# Reshaping an antibody against an ArsR family regulator

The target was a DNA-binding transcriptional regulator of the ArsR family, from Alphaproteobacteria. The site combined a partly hydrophobic helical surface, a run of charged residues and a neighboring pair of strands.

Target sequence: MAERLSCETANLQARIDEASAFLKKLSNPDRLLICCALCDGERSVRELEDLLGIRQPGLSQQLAELREAGLVSARKAGKQVFYQLADPRVSRFISTMHDLFCS

Starting antibody Fv: VH: QITLKESGPTLVKPTQTLTLTCTFSGFSLRTNGRPPSWIRQPPGKALEWLALIYRFLKNSNNPSLKSRLTVTKDTSKNQVVLTMTNMDPVDTATYYCARAGSQYSLDYWGQGTLVTVSS VL: DIQMTQSPSSLSTSVGDRVTITCRASQGIDDDVAWYQQKPGKAPKLLIYEASKLHSGVASRFSGSGSGTDFTFTISSLQPEDVATYFCQQGDRSRITFGQGTKLEIK

This is the structural model for those sequences.
């Protein structure tokens, strides 16, 4: 019993800075909505603007924040840029948020 | 082995509300990121898109049917539900559920159910 | 909304012939085009996605090309089982619209 509690405490505490940074990136409402949209598959910048109502240049700024944090990645296809989730923890986090607030 | 199956009434009277259910097998609506879609086809006519159902966002509905059309999902039953109010004979069509893949290509379809609206 | 104009509306040709069906978008949609086959009494079947990519399990005689506004669907050598109606579809901007269809028959 004491060993299990110590192991779980050390495990989370050893990763707390990483977990805190992850939460900080996803605390922004626009970035959170972008991640929600990307749970349904990759999206172009135009699709994200249409789905979410986030106007330029703010949408591109939030996508850059997510990309630089490694939470999303981008690919070019012709003149369009498509974004997808790059961190598998994001979809799990969004699902947990949905369970907490919408169940 | 992914399958989709539409169920509901095949005959509806004008002004009544239509409710159709699509049941998914072989993948989970809770965890799968490929949005379901409803499509209809009047006999001998073109396909008409009705809705896309997202996991965490507000659904996308065809604007021409906006106030008549409601879509919901029940992840515990692995189902999506189409509700359409004030049915009219022009709404007579085969109703399909489908799954949207890459760039909204519809890679899996149910077999469809014909709904006839007549007195 | 983006309209998809498909031509011809019907086509009658012989087994072994090359079949070409075209679809024009009312505005640029890059490669956001899919093509479907629908046999009488059946649901549509996806053949081509992203303008030119062959869907899994689809015969190699089917192909697609184009970008922007003009798209082409080709059957290199018509087979008896290809009698069907063919539809183009766009999925740009999270909205789906379909072409009116091309009814393909064998003489």
């Amino acid at each position: 019993m004491a060993e299990r509690l110590s192991c779980e405490t050390a495990n989370l505490q050893a990763r707390i800075d990483e977990a805190s940074a992850f939460l900080k990136k996803l605390s922004n409402p626009d970035r959170l909505l972008i991640c929600c949209a990307l749970c349904d598959g990759e999206r172009s910048v135009r699709e994200l603007e249409d789905l979410l109502g986030i106007r330029q240049p703010g949408l591109s700024q939030q996508l850059a924040e997510l990309r630089e944090a490694g939470l999303v990645s981008a690919r070019k296809a012709g003149k369009q840029v498509f974004y997808q989730l790059a961190d598998p923890r994001v979809s799990r986090f969004i699902s947990t948020m949905h369970d907490l607030f919408c169940s | 082995q992914i399958t989709l199956k539409e169920s509901g009434p095949t005959l509806v009277k004008p002004t009544q509300t239509l409710t159709l259910t699509c049941t998914f097998s072989g993948f989970s609506l809770r965890t799968n990121g490929r949005p379901p879609s409803w499509i209809r086809q009047p006999p001998g006519k073109a396909l008409e898109w009705l809705a896309l159902i997202y996991r965490f966002l507000k659904n996308s509905n065809n604007p021409s049917l906006k106030s008549r059309l409601t879509v919901t999902k029940d992840t515990s039953k692995n189902q999506v539900v189409l509700t359409m109010t004030n049915m009219d004979p022009v709404d007579t069509a085969t109703y399909y559920c489908a799954r949207a893949g890459s760039q909204y290509s519809l890679d899996y379809w149910g077999q469809g159910t014909l709904v006839t609206v007549s007195s | 909304d983006i309209q998809m104009t498909q031509s011809p509306s019907s086509l009658s040709t012989s087994v072994g012939d090359r079949v070409t069906i075209t679809c024009r978008a009312s505005q640029g949609i890059d490669d956001d085009v899919a093509w479907y086959q629908q046999k009488p009494g059946k649901a549509p079947k996806l053949l081509i996605y992203e303008a030119s990519k062959l869907h899994s399990g689809v015969a190699s005689r089917f192909s697609g090309s184009g970008s922007g506004t003009d798209f082409t669907f080709t059957i290199s050598s018509l087979q008896p089982e290809d009698v069907a109606t063919y539809f183009c579809q766009q999925g740009d901007r999270s909205r789906i619209t379909f072409g009116q269809g091309t009814k393909l028959e064998i003489k």

Every structure here was computed, and every outcome came from comparing modelled interfaces, with nothing measured. Numbering is sequential along each chain. Antibody residues are marked heavy or light, and all others belong to the target.

At the start, heavy F56 lay against target C36, C39, I94, S95 and H98, flanked by heavy Y54, R55 and L57. Heavy CDR3 reached target R43 and F82, while the light chain met R46, D50, L51 and Q80. Each variant was built on the running best and compared with it.

## Heavy F56→Y with light G91→H, R93→N and S94→A

These substitutions were predicted to reduce affinity and were dropped. The variant could not be placed reliably on the target. Adding a hydroxyl at heavy 56 or removing the light R93 salt bridge to D50 might have been costly, but neither was tested alone.

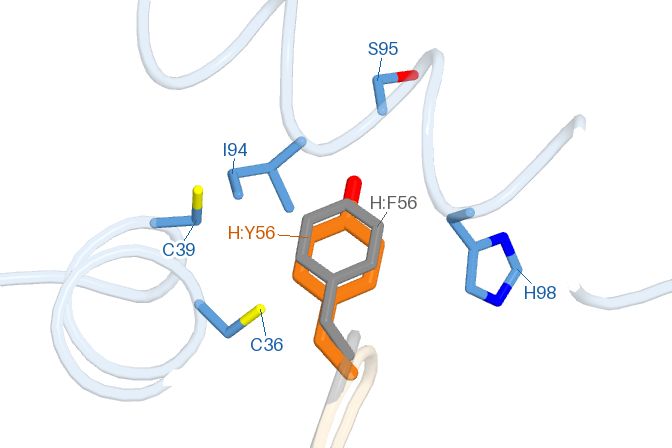
Heavy F56→Y, with the old side chain gray, the new one orange and target C36, C39, I94, S95 and H98 blue. Here and below, any dashes link polar atoms that lie close in one sampled model; a bond that most other predictions lack is treated as absent in the text.

## Heavy R34→G

This variant gave a predicted affinity gain and became the running best. The arginine had made no lasting contact, whereas the glycine formed a backbone-to-backbone hydrogen bond with target D40. Removing the side chain probably let the loop approach more closely. Heavy L57 also picked up packing against L51 as light S94 lost it.

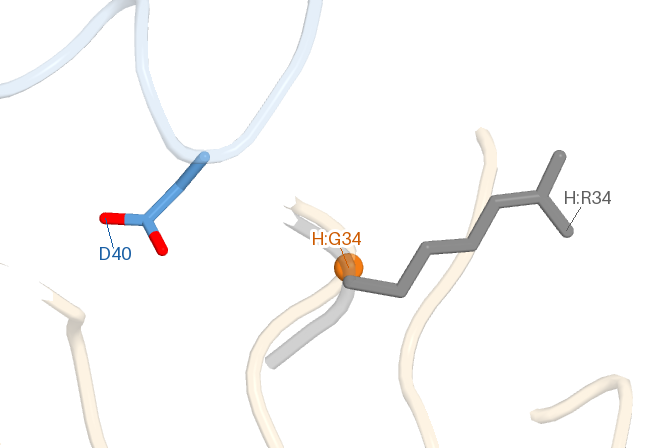
Heavy R34→G beside target D40.

## Heavy R55→T and F56→T with light I29→Q and S94→L

The variant showed far poorer predicted binding and was discarded. Heavy R55 had hydrogen-bonded to C39, D40 and S95, next to the packed heavy F56, while both light positions had only grazed the target. Shortening the heavy pair seemed the likelier cause, though no dependable structure emerged to check.

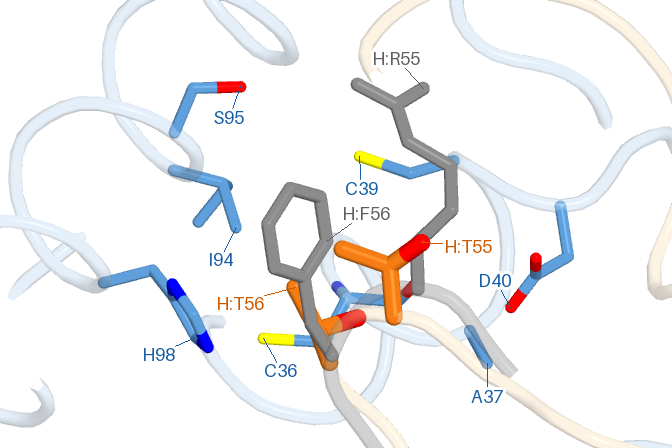
Heavy R55→T and F56→T, laid onto the earlier pose, near target C36, C39, D40, I94, S95 and H98.

## Light D32→E and D92→Y

Taken together, these left modelled binding about the same and were not kept. Light 92 exchanged its salt bridge with R46 for tyrosine packing, while the longer light E32 made its own bridge to R46 but sat near the acidic E47. The gains and costs may have cancelled.

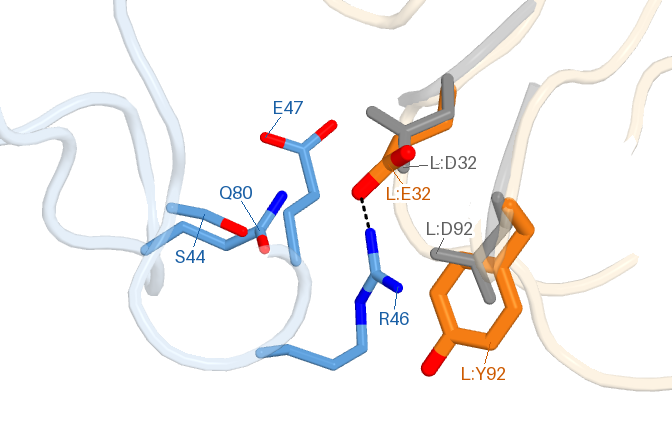
Light D32→E and D92→Y with target S44, R46, E47 and Q80.

## Heavy G33→P with light D92→Y

Against the target, this pair was computed to be favorable, and both were carried forward. Heavy P33 rested on D40, which the glycine had only brushed, and light Y92 again packed against R46. Proline may have steadied the loop, but the tyrosine could also have contributed.

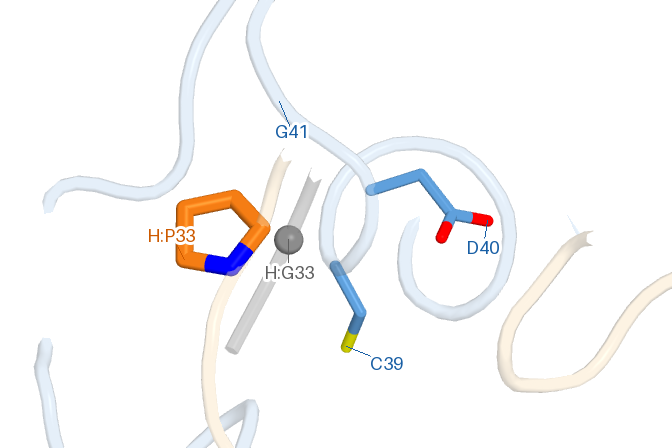
Heavy G33→P with target C39, D40 and G41.

## Heavy P33→K, F56→L and Q103→M with light Y92→D

This set was predicted to weaken affinity sharply, so the running best stood. It removed the newly acquired proline and tyrosine, which had packed against D40 and R46, along with the ring at heavy 56. With no trustworthy placement, the loss could not be apportioned.

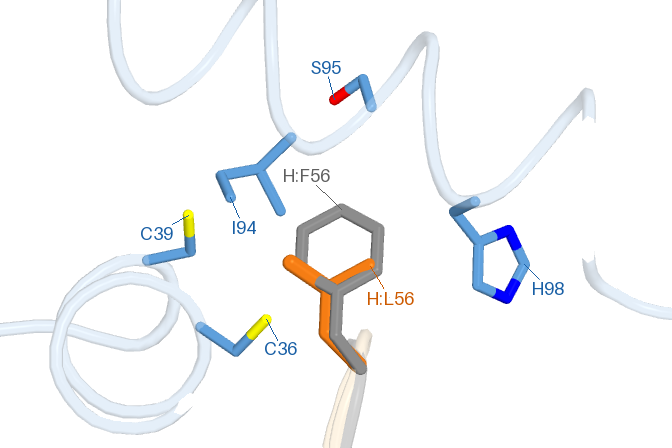
Heavy F56→L with target C36, C39, I94, S95 and H98.

## Heavy F56→V with light D30→S

The result was a large predicted affinity loss, and neither was kept. Heavy V56 still touched C36, I94 and H98 but no longer reached C39 or S95, suggesting that it underfilled the patch. Light S30 hydrogen-bonded to Q80 but gave up the aspartate's salt bridge to R46.

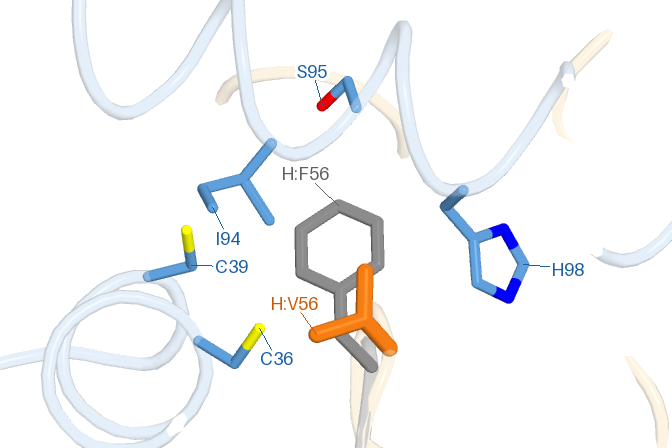
Heavy F56→V with target C36, C39, I94, S95 and H98.

## Heavy G34→K with light S94→F

This variant showed much poorer computed binding and was set aside. Lysine replaced the glycine bonded to D40, and a bulky ring replaced a serine that had skimmed L51. No convincing complex formed, leaving the cause open.

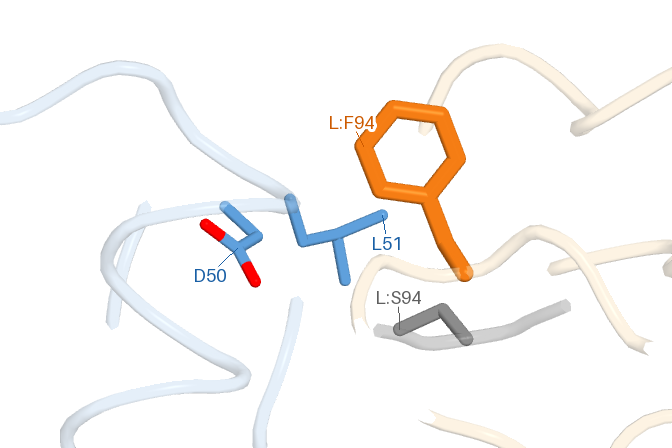
Light S94→F near target D50 and L51.

## Heavy G34→A and F56→L

These two substitutions hurt predicted binding badly and were dropped. Although chemically modest, they altered both the residue bonded to D40 and the ring lying against the helices. The modelled placement was too uncertain to show which contacts survived.

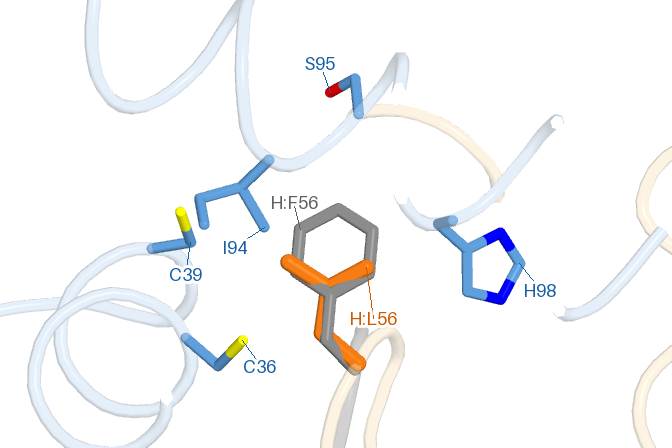
Heavy F56→L among target C36, C39, I94, S95 and H98.

## Heavy Q103→M with light D31→I

The prediction for this pair was favorable, making it the running best. Heavy M103 kept the contact with F82, using a less polar side chain suited to an aromatic face. Light I31 packed against A77 and G78, where the aspartate had merely brushed Q80. Light D30 gained contacts with G78 and K79 while losing its bridge to R46, and light Y92 lost its R46 packing. A closer fit along the strands and their turn plausibly outweighed those losses.

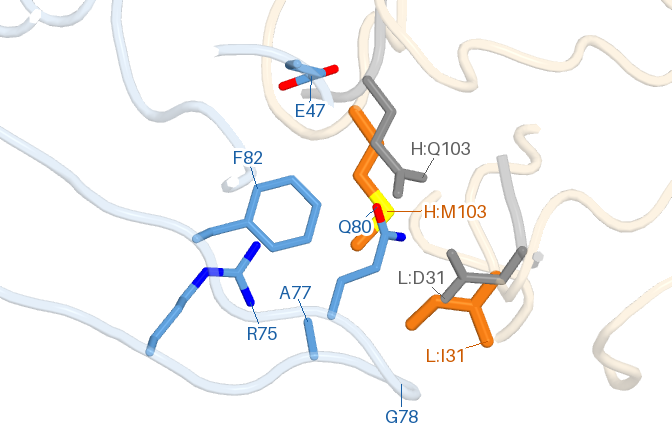
Heavy Q103→M and light D31→I with target E47, R75, A77, G78, Q80 and F82.

## Heavy F56→T with light E50→Y

The combination was modelled as strongly affinity-reducing and was rejected. Like valine before it, heavy T56 lost C39 and S95. Light Y50 packed against F82, giving up both a salt bridge to R75 and an unfavorable approach to E42. The recurring loss at heavy 56 was suggestive, though not isolated.

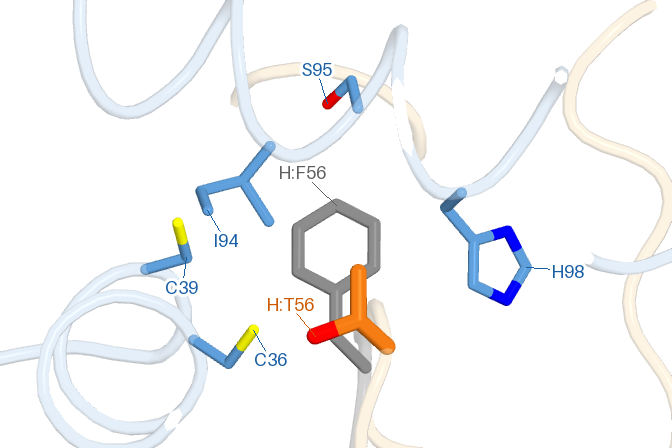
Heavy F56→T with target C36, C39, I94, S95 and H98.

## Heavy P33→G and M103→G

This variant lost predicted affinity and was not kept. Packing against D40 and F82 disappeared at the substituted positions, leaving only glancing contacts. The glycines probably offered too little surface and may also have loosened their loops.

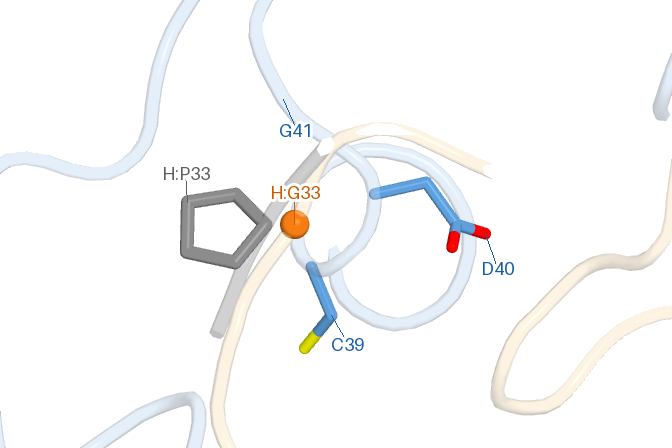
Heavy P33→G with target C39, D40 and G41.

## Heavy Y54→K with light D30→V

The variant showed far poorer modelled binding and was discarded. Heavy Y54 had lain against D40 and L51, and light D30 had hydrogen-bonded to the turn at K79 and Q80. A valine side chain cannot make such bonds, but without a reliable structure that explanation remained tentative.

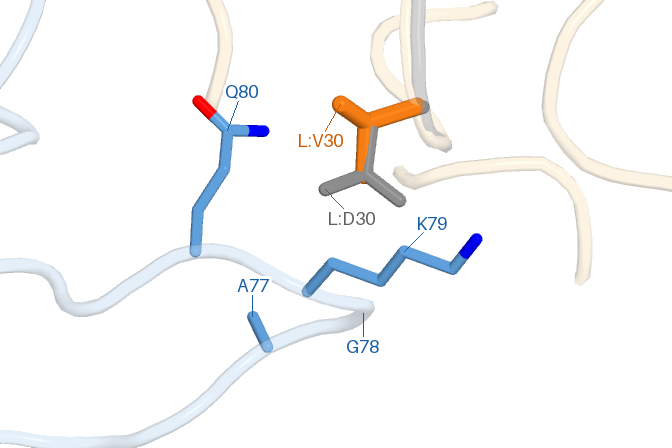
Light D30→V, laid onto the earlier pose, with target A77, G78, K79 and Q80.

## Heavy Y104→N and S105→R with light D32→N and R95→P

Together these helped predicted binding, and all were carried forward. Their own contacts did not explain why: heavy N104 lost the tyrosine's hydrogen bond to R43 and its packing against E47, light N32 kept a bond to Q80, and the other two made no steady contact. The benefit may have been indirect, since heavy S102 now packed against E42 and light Y92 gained packing and a backbone hydrogen bond with R46.

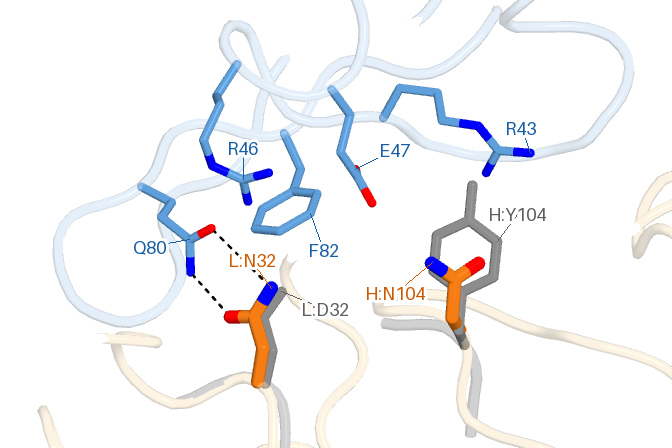
Light D32→N and heavy Y104→N with target R43, R46, E47, Q80 and F82.

## Heavy G34→K with light E50→D

This pair had essentially no computed effect, and the running best stayed. Heavy 34 lost its backbone bond to D40, but heavy P33 formed one with G41, perhaps compensating. The shorter light D50 withdrew from both the attraction of R75 and the repulsion of E42. Lysine at heavy 34 was therefore tolerable, at least in this setting.

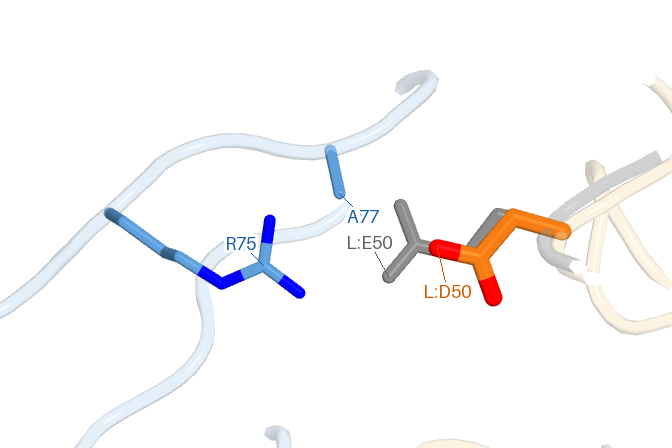
Light E50→D near target R75 and A77.

## Heavy Y54→K and M103→E

These substitutions were predicted to lower affinity and were dropped. Heavy E103 stayed against F82 and added a salt bridge to R75, but heavy K54 lost L51 and heavy L57 lost L52. The new charge pair apparently did not make up for the thinner hydrophobic packing.

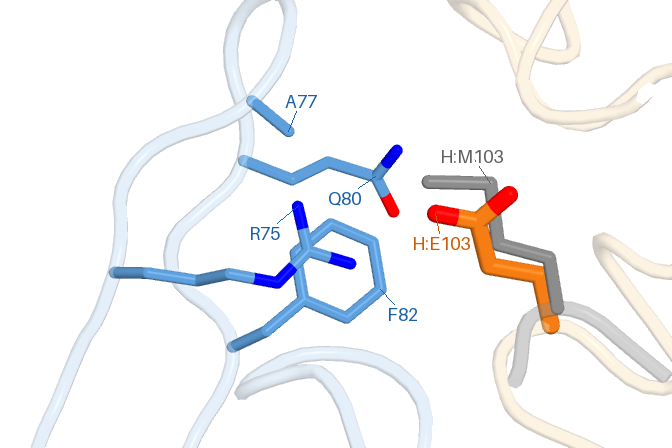
Heavy M103→E with target R75, A77, Q80 and F82.

## Heavy G34→Q with light S94→P

Predicted affinity came out about level, and the variant was not adopted. As with the lysine paired with light E50→D, the backbone bond to D40 gave way to one between heavy P33 and G41. Light 94 had no steady contact before or after.

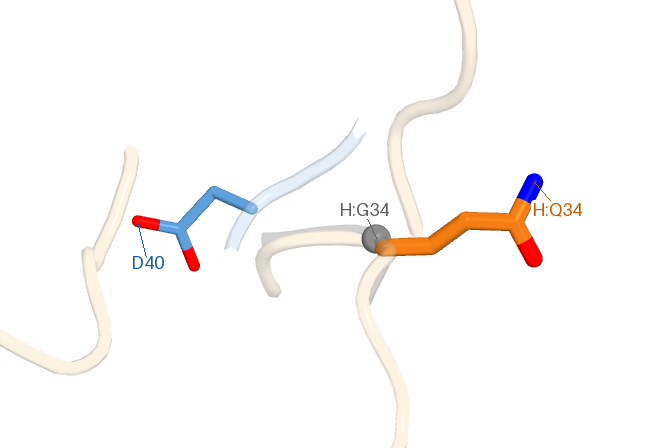
Heavy G34→Q beside target D40.

## Heavy G34→D and S102→F with light D30→E and G91→S

This variant showed much poorer predicted binding and was rejected. Heavy D34 lost contact with D40, possibly through charge repulsion, and heavy F102 reached F82 but gave up a hydrogen bond to E42. Light E30 retained only packing against Q80, light I31 came away from A77 and G78, and light S91 made no steady contact. Several parts of the interface had loosened at once.

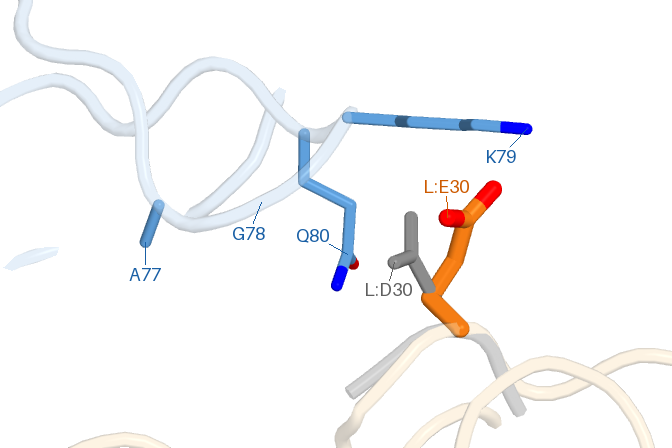
Light D30→E with target A77, G78, K79 and Q80.

## The resulting design

The overall best carried heavy G33→P, R34→G, Q103→M, Y104→N and S105→R, with light D31→I, D32→N, D92→Y and R95→P. It was predicted to be far better than the start, and its interface was modelled with confidence.

Final sequence: VH: QITLKESGPTLVKPTQTLTLTCTFSGFSLRTNPGPPSWIRQPPGKALEWLALIYRFLKNSNNPSLKSRLTVTKDTSKNQVVLTMTNMDPVDTATYYCARAGSMNRLDYWGQGTLVTVSS VL: DIQMTQSPSSLSTSVGDRVTITCRASQGIDINVAWYQQKPGKAPKLLIYEASKLHSGVASRFSGSGSGTDFTFTISSLQPEDVATYFCQQGYRSPITFGQGTKLEIK

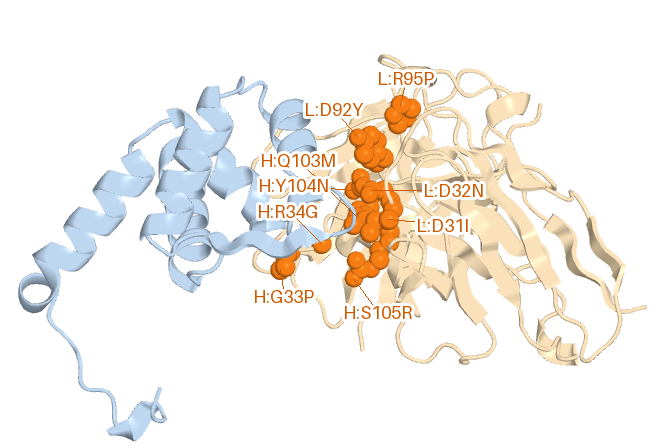
The final complex, with the target pale blue, the binder pale orange and side chains that differ from the start as orange spheres.

## What this target wants from a binder

On the helical surface, the predictions favored keeping heavy F56, flanked by aromatic heavy Y54, hydrogen-bonding heavy R55 and aliphatic heavy L57. Beside target D40 they favored proline at heavy 33 and glycine at heavy 34, the only substitution tested alone. Lysine or glutamine at heavy 34 was tolerated when a neighboring backbone bond took over.

Along the strands, the predictions favored hydrophobic side chains at heavy 103 and light 31, with short polar ones, light D30 and N32, bonding to the turn around Q80. In the charged stretch, the best design placed heavy S102 at E42, light Y92 against R46 and light R93 opposite D50, while heavy R30 paired with D99 further away.

The predictions argued against replacing heavy F56, putting lysine at heavy 54, changing light D30, or stripping heavy 33 and 103 to glycine. Every such variant fared worse, although each carried several substitutions. New salt bridges did not rescue variants that had also lost close packing.